Biochemist: The target is an enamine/imine deaminase from Pseudomonadota, possibly a single domain of it, and the binder is a nanobody.

Target sequence: MKPETIHPEGWAPALGYSNGMLMPDGTLHIGGQIGWDKDKNFVEGGFIAQMEQALANIAEIVRAAGGDVTDVGRLTWFVKDKAEYLAHQREVGQAYRRVFGKHFPAMSMLIVQDLVEDDALIEIEATAFIAPST

Starting nanobody: EVQLVESGGGLVQPGGSLRLSCAASGFEVMYDAMSWVRQAPGKGLEWIGRIYVIGYLKYNPSLKSLVTISRDNSKNTLYLQMNSLRAEDTATYYCARDKYGVLADLGGFDIWGQGTTVTVSS

Here is the predicted structure of the unmutated complex.
Amino acid sequence: MKPETIHPEGWAPALGYSNGMLMPDGTLHIGGQIGWDKDKNFVEGGFIAQMEQALANIAEIVRAAGGDVTDVGRLTWFVKDKAEYLAHQREVGQAYRRVFGKHFPAMSMLIVQDLVEDDALIEIEATAFIAPST
Amino acid sequence: EVQLVESGGGLVQPGGSLRLSCAASGFEVMYDAMSWVRQAPGKGLEWIGRIYVIGYLKYNPSLKSLVTISRDNSKNTLYLQMNSLRAEDTATYYCARDKYGVLADLGGFDIWGQGTTVTVSS
């Protein structure tokens, strides 16, 4: 069995990468998601809005693979501005709640010098497990 | 109604250990930054540490080696583990919800518990 490319319906083409790769053993590798919508337009509202959109993009990829956010086992966060994260904890919590609810997977958060997309404030990658169909 | 209730205080000998609990009701601790703060008799408030929404921990440098903060989201409870306790650790210990998450700034706490008293004495 070969890996399956996961690309949510209606999303702009992925050029030079895949949004998700579903392995035959059920492992779903989710490419880093930034705060743009399905048409690659960055959402307005700064760090919190981009964070929520990146999480929503991850959720959509998991659902396109047949899973749900509770199947996500790991999130790795790449953040440009540490102060934005540290100073807005209630907004972070509420944005997280809207997308992932009570599910808190294994996580790392790293502060990075820059992200490849000029307007990106945050990038989040994930790994999930999608139980094979019976 | 939003409430924080600390427990687990009491008398402990020098060098001993103690775990304090902070049970929340009316909100879920997993969606807010939460802090532990203490006040020794006749002294001002001293910030102990903070747990952020995404599991990150920041401690007061002077207390870092003595304390560990954790959170059990299924019980909606924050914990403070204290080790190698000294007489100067005698204080009332509070948990608090941090409205803004500002490091080293005590001005952002919008909900406080009633406190639990720890006495370190022979």
């Amino acid at each position: 069995m070969k890996p399956e490319t996961i690309h949510p319906e209606g999303w702009a083409p992925a050029l030079g990468y895949s949004n998700g790769m579903l392995m035959p053993d059920g492992t779903l590798h989710i490419g880093g998601q930034i705060g743009w919508d399905k048409d690659k337009n960055f959402v307005e509202g700064g760090f919190i809005a981009q964070m929520e959109q990146a999480l929503a993009n991850i959720a959509e990829i998991v659902r396109a693979a047949g899973g749900d956010v509770t199947d996500v086992g790991r999130l790795t966060w790449f953040v440009k501005d540490k102060a934005e994260y540290l100073a807005h904890q209630r907004e972070v919590g509420q944005a997280y709640r809207r997308v992932f609810g009570k599910h808190f997977p294994a996580m790392s958060m790293l502060i990075v010098q820059d992200l490849v997309e000029d307007d990106a404030l945050i990038e989040i990658e994930a790994t999930a497990f999608i139980a094979p169909s019976t | 109604e939003v409430q924080l209730v600390e427990s687990g205080g009491g008398l402990v000998q020098p060098g001993g250990s103690l775990r304090l609990s902070c049970a929340a009701s009316g909100f879920e601790v997993m969606y807010d930054a939460m802090s532990w703060v203490r006040q020794a008799p006749g002294k001002g408030l001293e910030w102990i540490g903070r747990i952020y929404v995404i599991g990150y921990l920041k401690y007061n440098p002077s207390l870092k080696s003595l304390v560990t903060i954790s959170r059990d989201n299924s019980k909606n409870t924050l914990y403070l583990q204290m080790n190698s306790l000294r007489a100067e650790d005698t204080a009332t210990y509070y948990c608090a919800r941090d409205k803004y998450g500002v490091l080293a700034d005590l001005g952002g706490f919008d909900i406080w518990g009633q406190g639990t008293t720890v006495t370190v004495s022979s």

What does the site look like?

Structural biologist: It centres on a largely helical stretch of the target, from Y85 to R97. Beside it lie a loop carrying K102 and F104, and the hydrophobic strand residues W77, M107 and M109. All structures and changes in binding here come from computation, not experiment. Numbering is sequential along each chain, with no antibody scheme.

Biochemist: What does the replacement I54V do in the nanobody's CDR2?

Structural biologist: Predicted affinity is lower than for the starting design. I54 rests against target W77, Y85, M107 and M109, and its backbone hydrogen-bonds to Y85. The mutant cannot be placed reliably, but the shorter valine probably fills this hydrophobic patch less well.

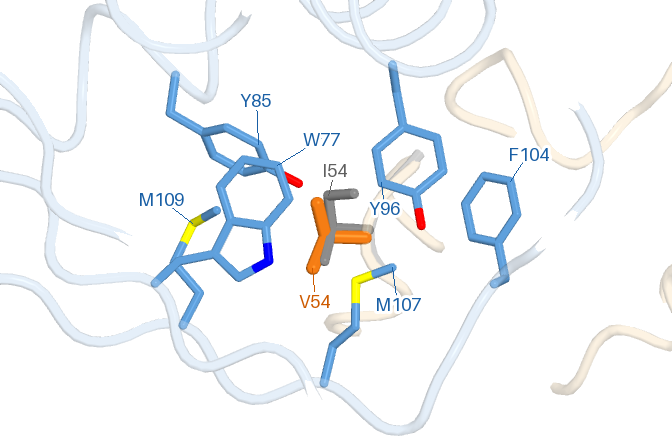
I54V beside target W77, Y85, M107 and M109, with the old side chain gray, the new one orange and target residues blue. The close-ups each come from a single predicted structure, whose polar contacts are dashed; the discussion ignores those that don't recur across predictions.

Biochemist: And V53S in CDR2, with R97M and K99Q in CDR3?

Structural biologist: That mutant ranks lower. Binder V53 touches target V92, G93 and F104, with a backbone hydrogen bond to Q89. Binder R97 sits near the similarly charged target R90, which binder K99 only grazes. Serine may sacrifice nonpolar packing, but the new pose is uncertain and no single replacement can be blamed.

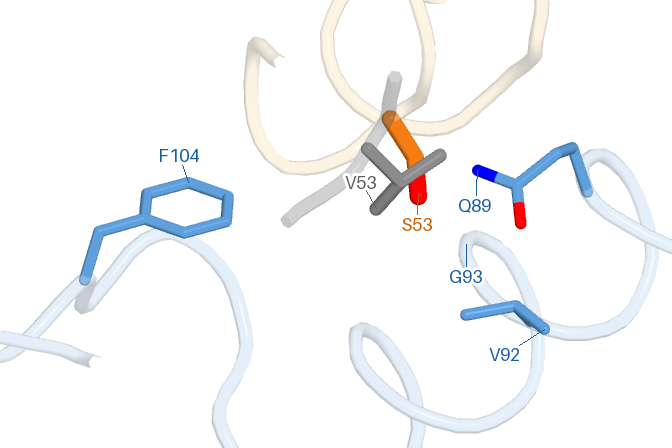
V53S with target Q89, V92, G93 and F104.

Biochemist: How does D110F in CDR3 fare?

Structural biologist: Computed binding goes down. Binder D110 forms a salt bridge with target R90, which phenylalanine cannot do. Losing that charge pair is a plausible cause, although there is no dependable structure for the mutant.

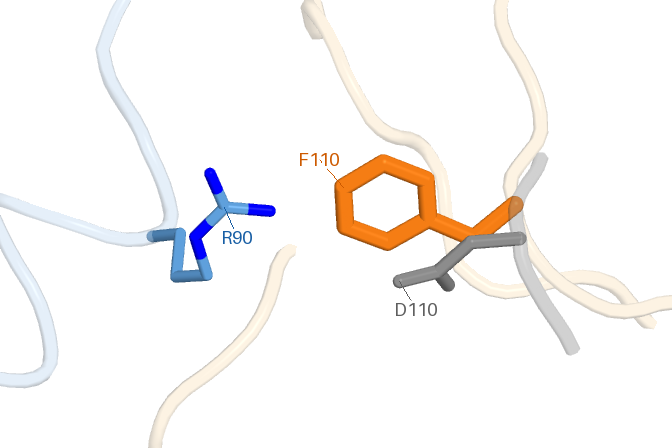
D110F with target R90.

Biochemist: What about Y31H and D32W together in CDR1?

Structural biologist: The pair comes out behind in the prediction. Binder Y31 lies against target G93, R97 and G101 and hydrogen-bonds to the backbone of G101 and K102, while binder D32 pairs with target R90. The new contacts are unresolved. Either the smaller, more polar histidine or the bulky tryptophan could fit poorly.

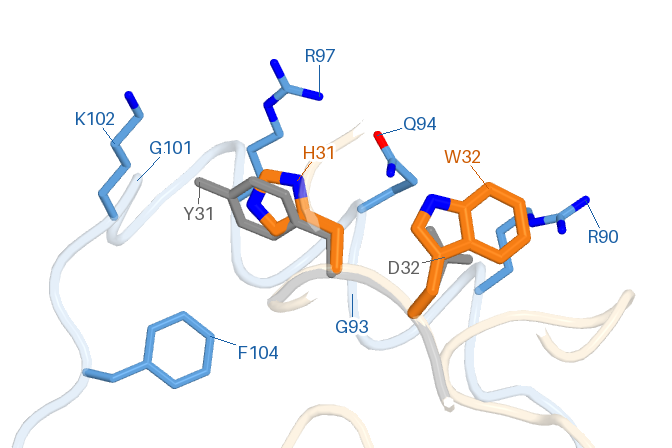
Y31H and D32W laid onto the earlier design's pose, with target R90, G93, R97, G101 and K102.

Biochemist: And their neighbour, with A33I?

Structural biologist: It ranks lower, so the starting design remains the incumbent. Binder A33 sits against target Q89. A larger, branched side chain may not fit there, though the prediction settles on no clear arrangement.

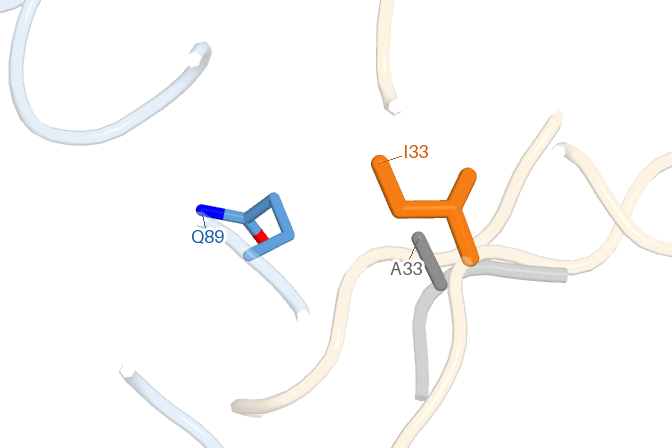
A33I with target Q89.

Biochemist: Suppose Y31F in CDR1 is combined with Y100D in CDR3.

Structural biologist: Predicted affinity is higher, and this mutant becomes the incumbent. F31 gives up the hydroxyl's hydrogen bonds, but keeps its packing against target G93, R97 and G101 and extends it to K102 and F104. Binder Y100 only skims target L86 through Q89, and D100 just brushes L86 and A87. The ring's packing may help, but the effects of the two replacements cannot be separated.

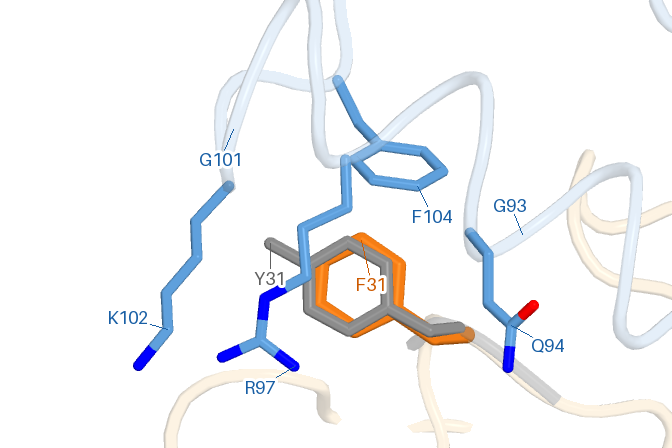
Y31F with target G93, R97, G101, K102 and F104.

Biochemist: On that background, what does I54D do?

Structural biologist: Computed binding goes down sharply. No trustworthy pose emerges, but aspartate would bring a charge to where isoleucine meets target W77, Y85, M107 and M109. Stripping water from a carboxylate in such nonpolar surroundings is probably costly.

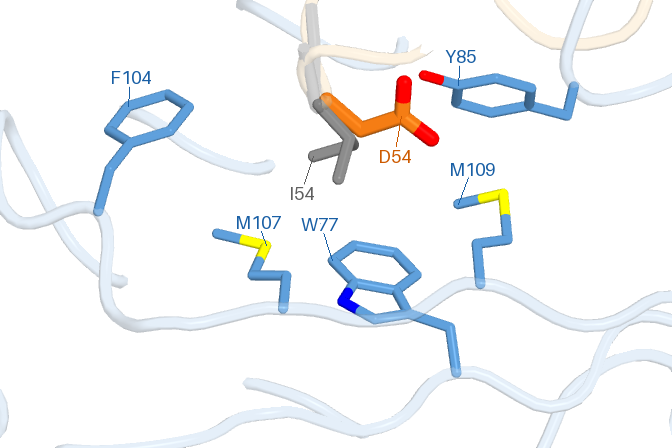
I54D laid onto the earlier design's pose, with target W77, Y85, F104, M107 and M109.

Biochemist: What happens with D98I in CDR3?

Structural biologist: It comes out ahead in the prediction and is kept. Neither residue has a steady contact with the target, so the effect looks indirect. Binder D100 now meets target H88 and hydrogen-bonds to the backbone of Q89 and R90, while binder V53 loses touch with target V92. Removing the aspartate may let CDR3 settle differently.

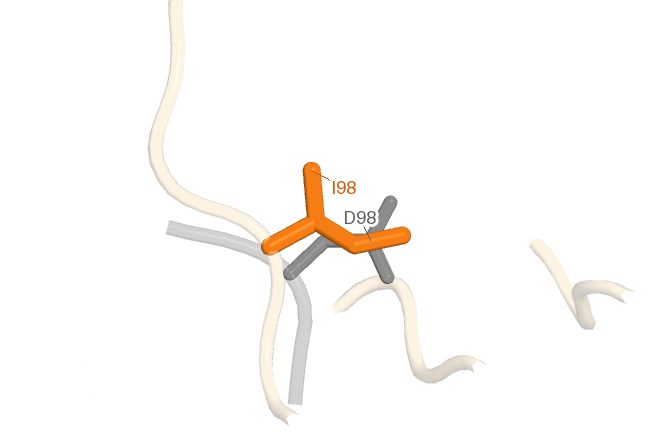
D98I, with no target residue near enough to be drawn.

Biochemist: How about M30L in CDR1, with D100P and L103F in CDR3?

Structural biologist: This mutant ranks lower than the incumbent. L30 keeps methionine's contact with target F104 but loses K102, and F103 touches target L86 and A87 as leucine does. P100 still meets target R90, but loses H88 and the hydrogen bonds to the backbone of Q89, R90 and E91. Elsewhere, binder D32 gains packing against target R90, and binder V53 trades target F104 for V92. The missing hydrogen bonds are a reasonable suspect, though D100P is not tested alone.

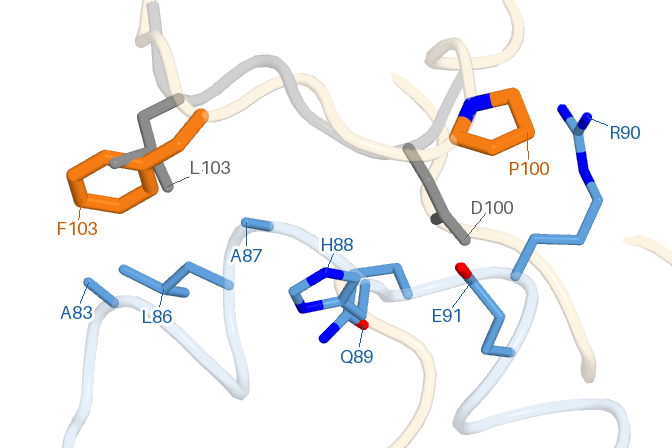
D100P and L103F with target A83 and L86 through E91.

Biochemist: What does I54F give?

Structural biologist: Computed binding goes up, making this the incumbent. I54 at this stage touches target W77, Y85 and M107. Phenylalanine keeps those and reaches V92, Y96, F104 and M109, though the backbone hydrogen bond to Y85 disappears. Binder L103 also picks up target A83, and binder V53 loses target F104. Taken with valine and aspartate, this suggests a roomy hydrophobic pocket that rewards being filled.

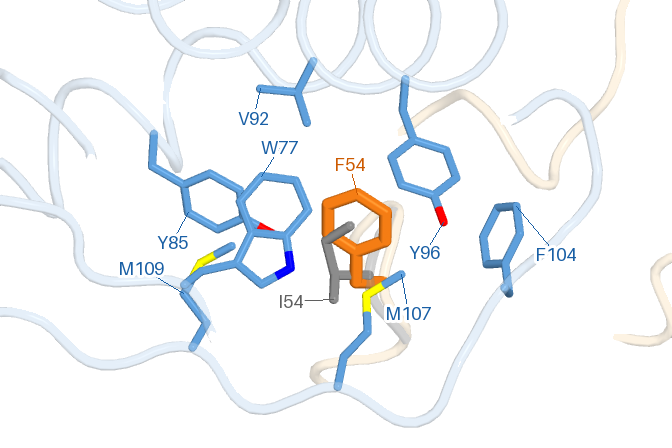
I54F with target W77, Y85, V92, Y96, F104, M107 and M109.

Biochemist: And F31L, back in CDR1?

Structural biologist: Predicted affinity is lower. Leucine retains target G93, R97 and F104 but loses K102. Binder M30 also lets go of that lysine, and binder L103 of target A83. A broad ring seems to cover this surface better.

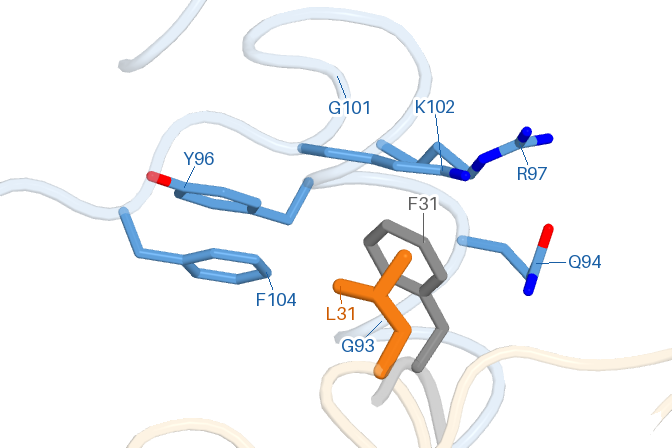
F31L with target G93, R97, K102 and F104.

Biochemist: What about F31W?

Structural biologist: It ranks about level, so F31 stays. Tryptophan keeps target G93, R97 and F104 and exchanges K102 for Y96, while binder F54 loses target M109. The gains and losses may simply cancel.

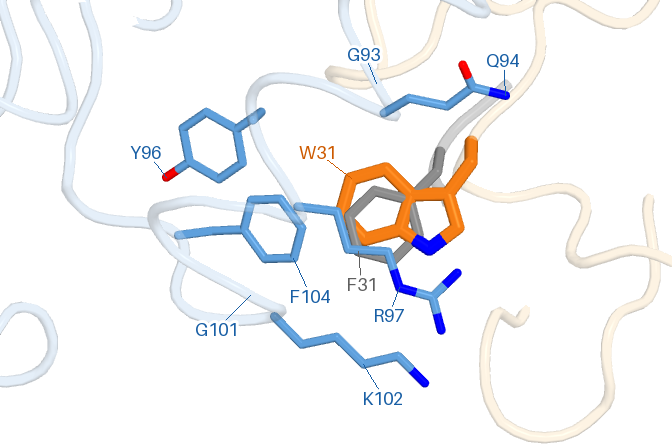
F31W with target G93, Y96, R97, K102 and F104.

Biochemist: How does V53A in CDR2 compare?

Structural biologist: It comes out behind in the prediction. Alanine preserves the backbone hydrogen bond to target Q89 but lacks valine's packing against Q89 and G93. That suggests the side chain contributes in its own right.

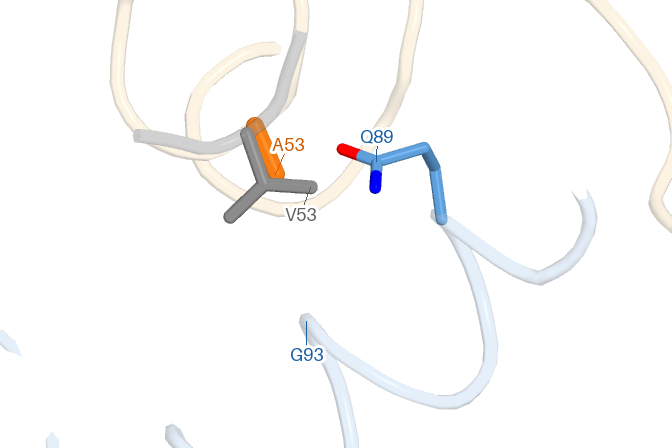
V53A with target Q89 and G93.

Biochemist: And D32Q in CDR1?

Structural biologist: Computed binding is essentially unchanged, and the incumbent stands. Glutamine still leans on target R90, without aspartate's salt bridge. The charge here appears dispensable, perhaps because binder D110 also pairs with that arginine.

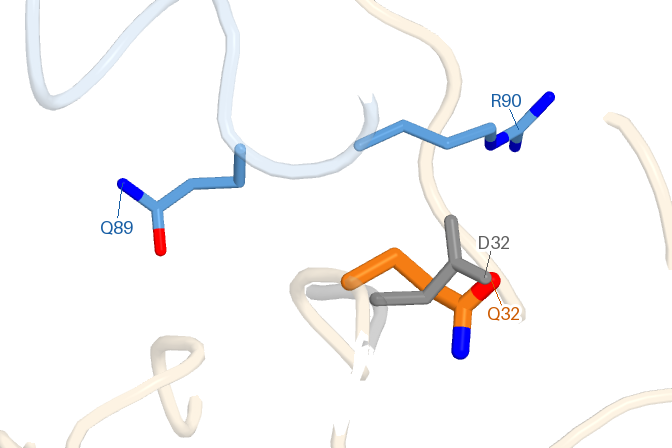
D32Q with target Q89 and R90.

Biochemist: What comes of I98P with A104S, both in CDR3?

Structural biologist: The mutant roughly ties in the prediction and is not kept. Unlike isoleucine, P98 makes a hydrogen bond from its backbone to target R90. Binder position 104 has no lasting target contact as either residue. The contacts do not explain why the added bond brings no gain.

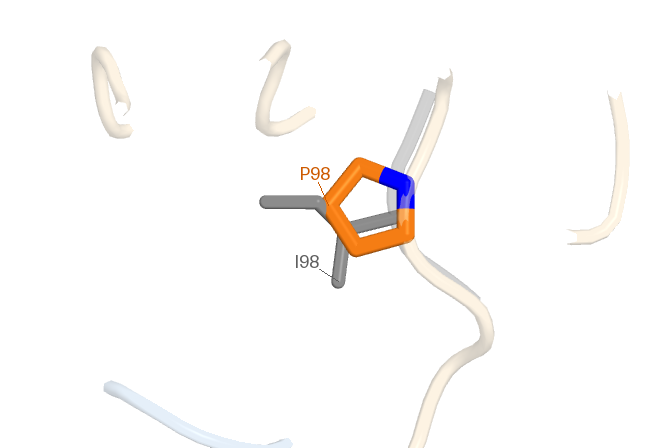
I98P, with no target residue close enough to be shown.

Biochemist: And M30A and D32E in CDR1, with I98N in CDR3?

Structural biologist: That combination ranks higher and becomes the incumbent. A30 holds on to target F104 but loses K102. E32 keeps the packing and salt bridge with target R90, and N98 adds a backbone hydrogen bond to it. Binder L103 loses target A83. No replacement can take sole credit, especially as proline at 98 also bonds to R90 in a mutant that only ties.

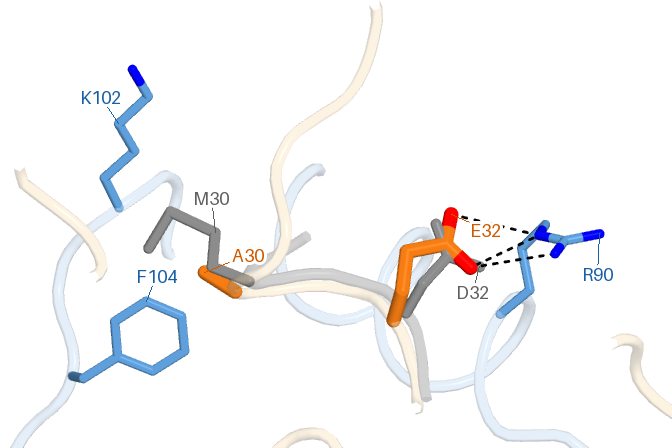
M30A and D32E with target R90, K102 and F104.

Biochemist: Which design ranks highest overall?

Structural biologist: That one, with a predicted affinity far above the starting design's and a confidently modelled interface. Relative to the start, it carries M30A, Y31F, D32E, I54F, D98N and Y100D.

Its sequence: EVQLVESGGGLVQPGGSLRLSCAASGFEVAFEAMSWVRQAPGKGLEWIGRIYVFGYLKYNPSLKSLVTISRDNSKNTLYLQMNSLRAEDTATYYCARNKDGVLADLGGFDIWGQGTTVTVSS

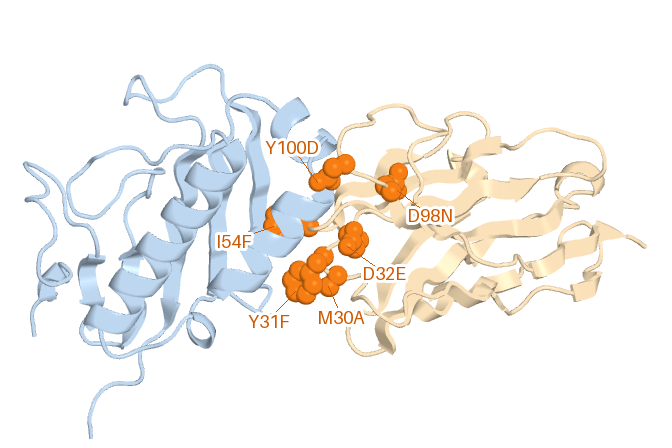
The whole final complex, with the target pale blue, the binder pale orange and side chains that differ from the start as orange spheres.

Biochemist: So what does this target want from a binder?

Structural biologist: The predictions favor a large hydrophobic side chain at binder position 54, where phenylalanine fits among target W77, Y85, Y96, F104 and M107. At binder 31 they favor phenylalanine or tryptophan, lying over target G93, R97 and F104. Along the helix, valine suits binder 53 and the small alanine suits 33. Binder Y52, Y56 and L103 cover target L86, and binder E28 pairs with target R97 and K102, though their individual contributions are untested.

The polar part of the interface centres on target R90. The predictions favor keeping the acidic binder D110 beside it, while binder 32 accepts aspartate, glutamate or glutamine. The best design also uses D100 to hydrogen-bond to the target backbone there, an arrangement that binder 98 may influence.

They argue most strongly against aspartate at binder 54. They also disfavor shrinking 53 or 54, putting leucine at 31, enlarging 33 to isoleucine, and exchanging the acid at 110 for a hydrophobic ring.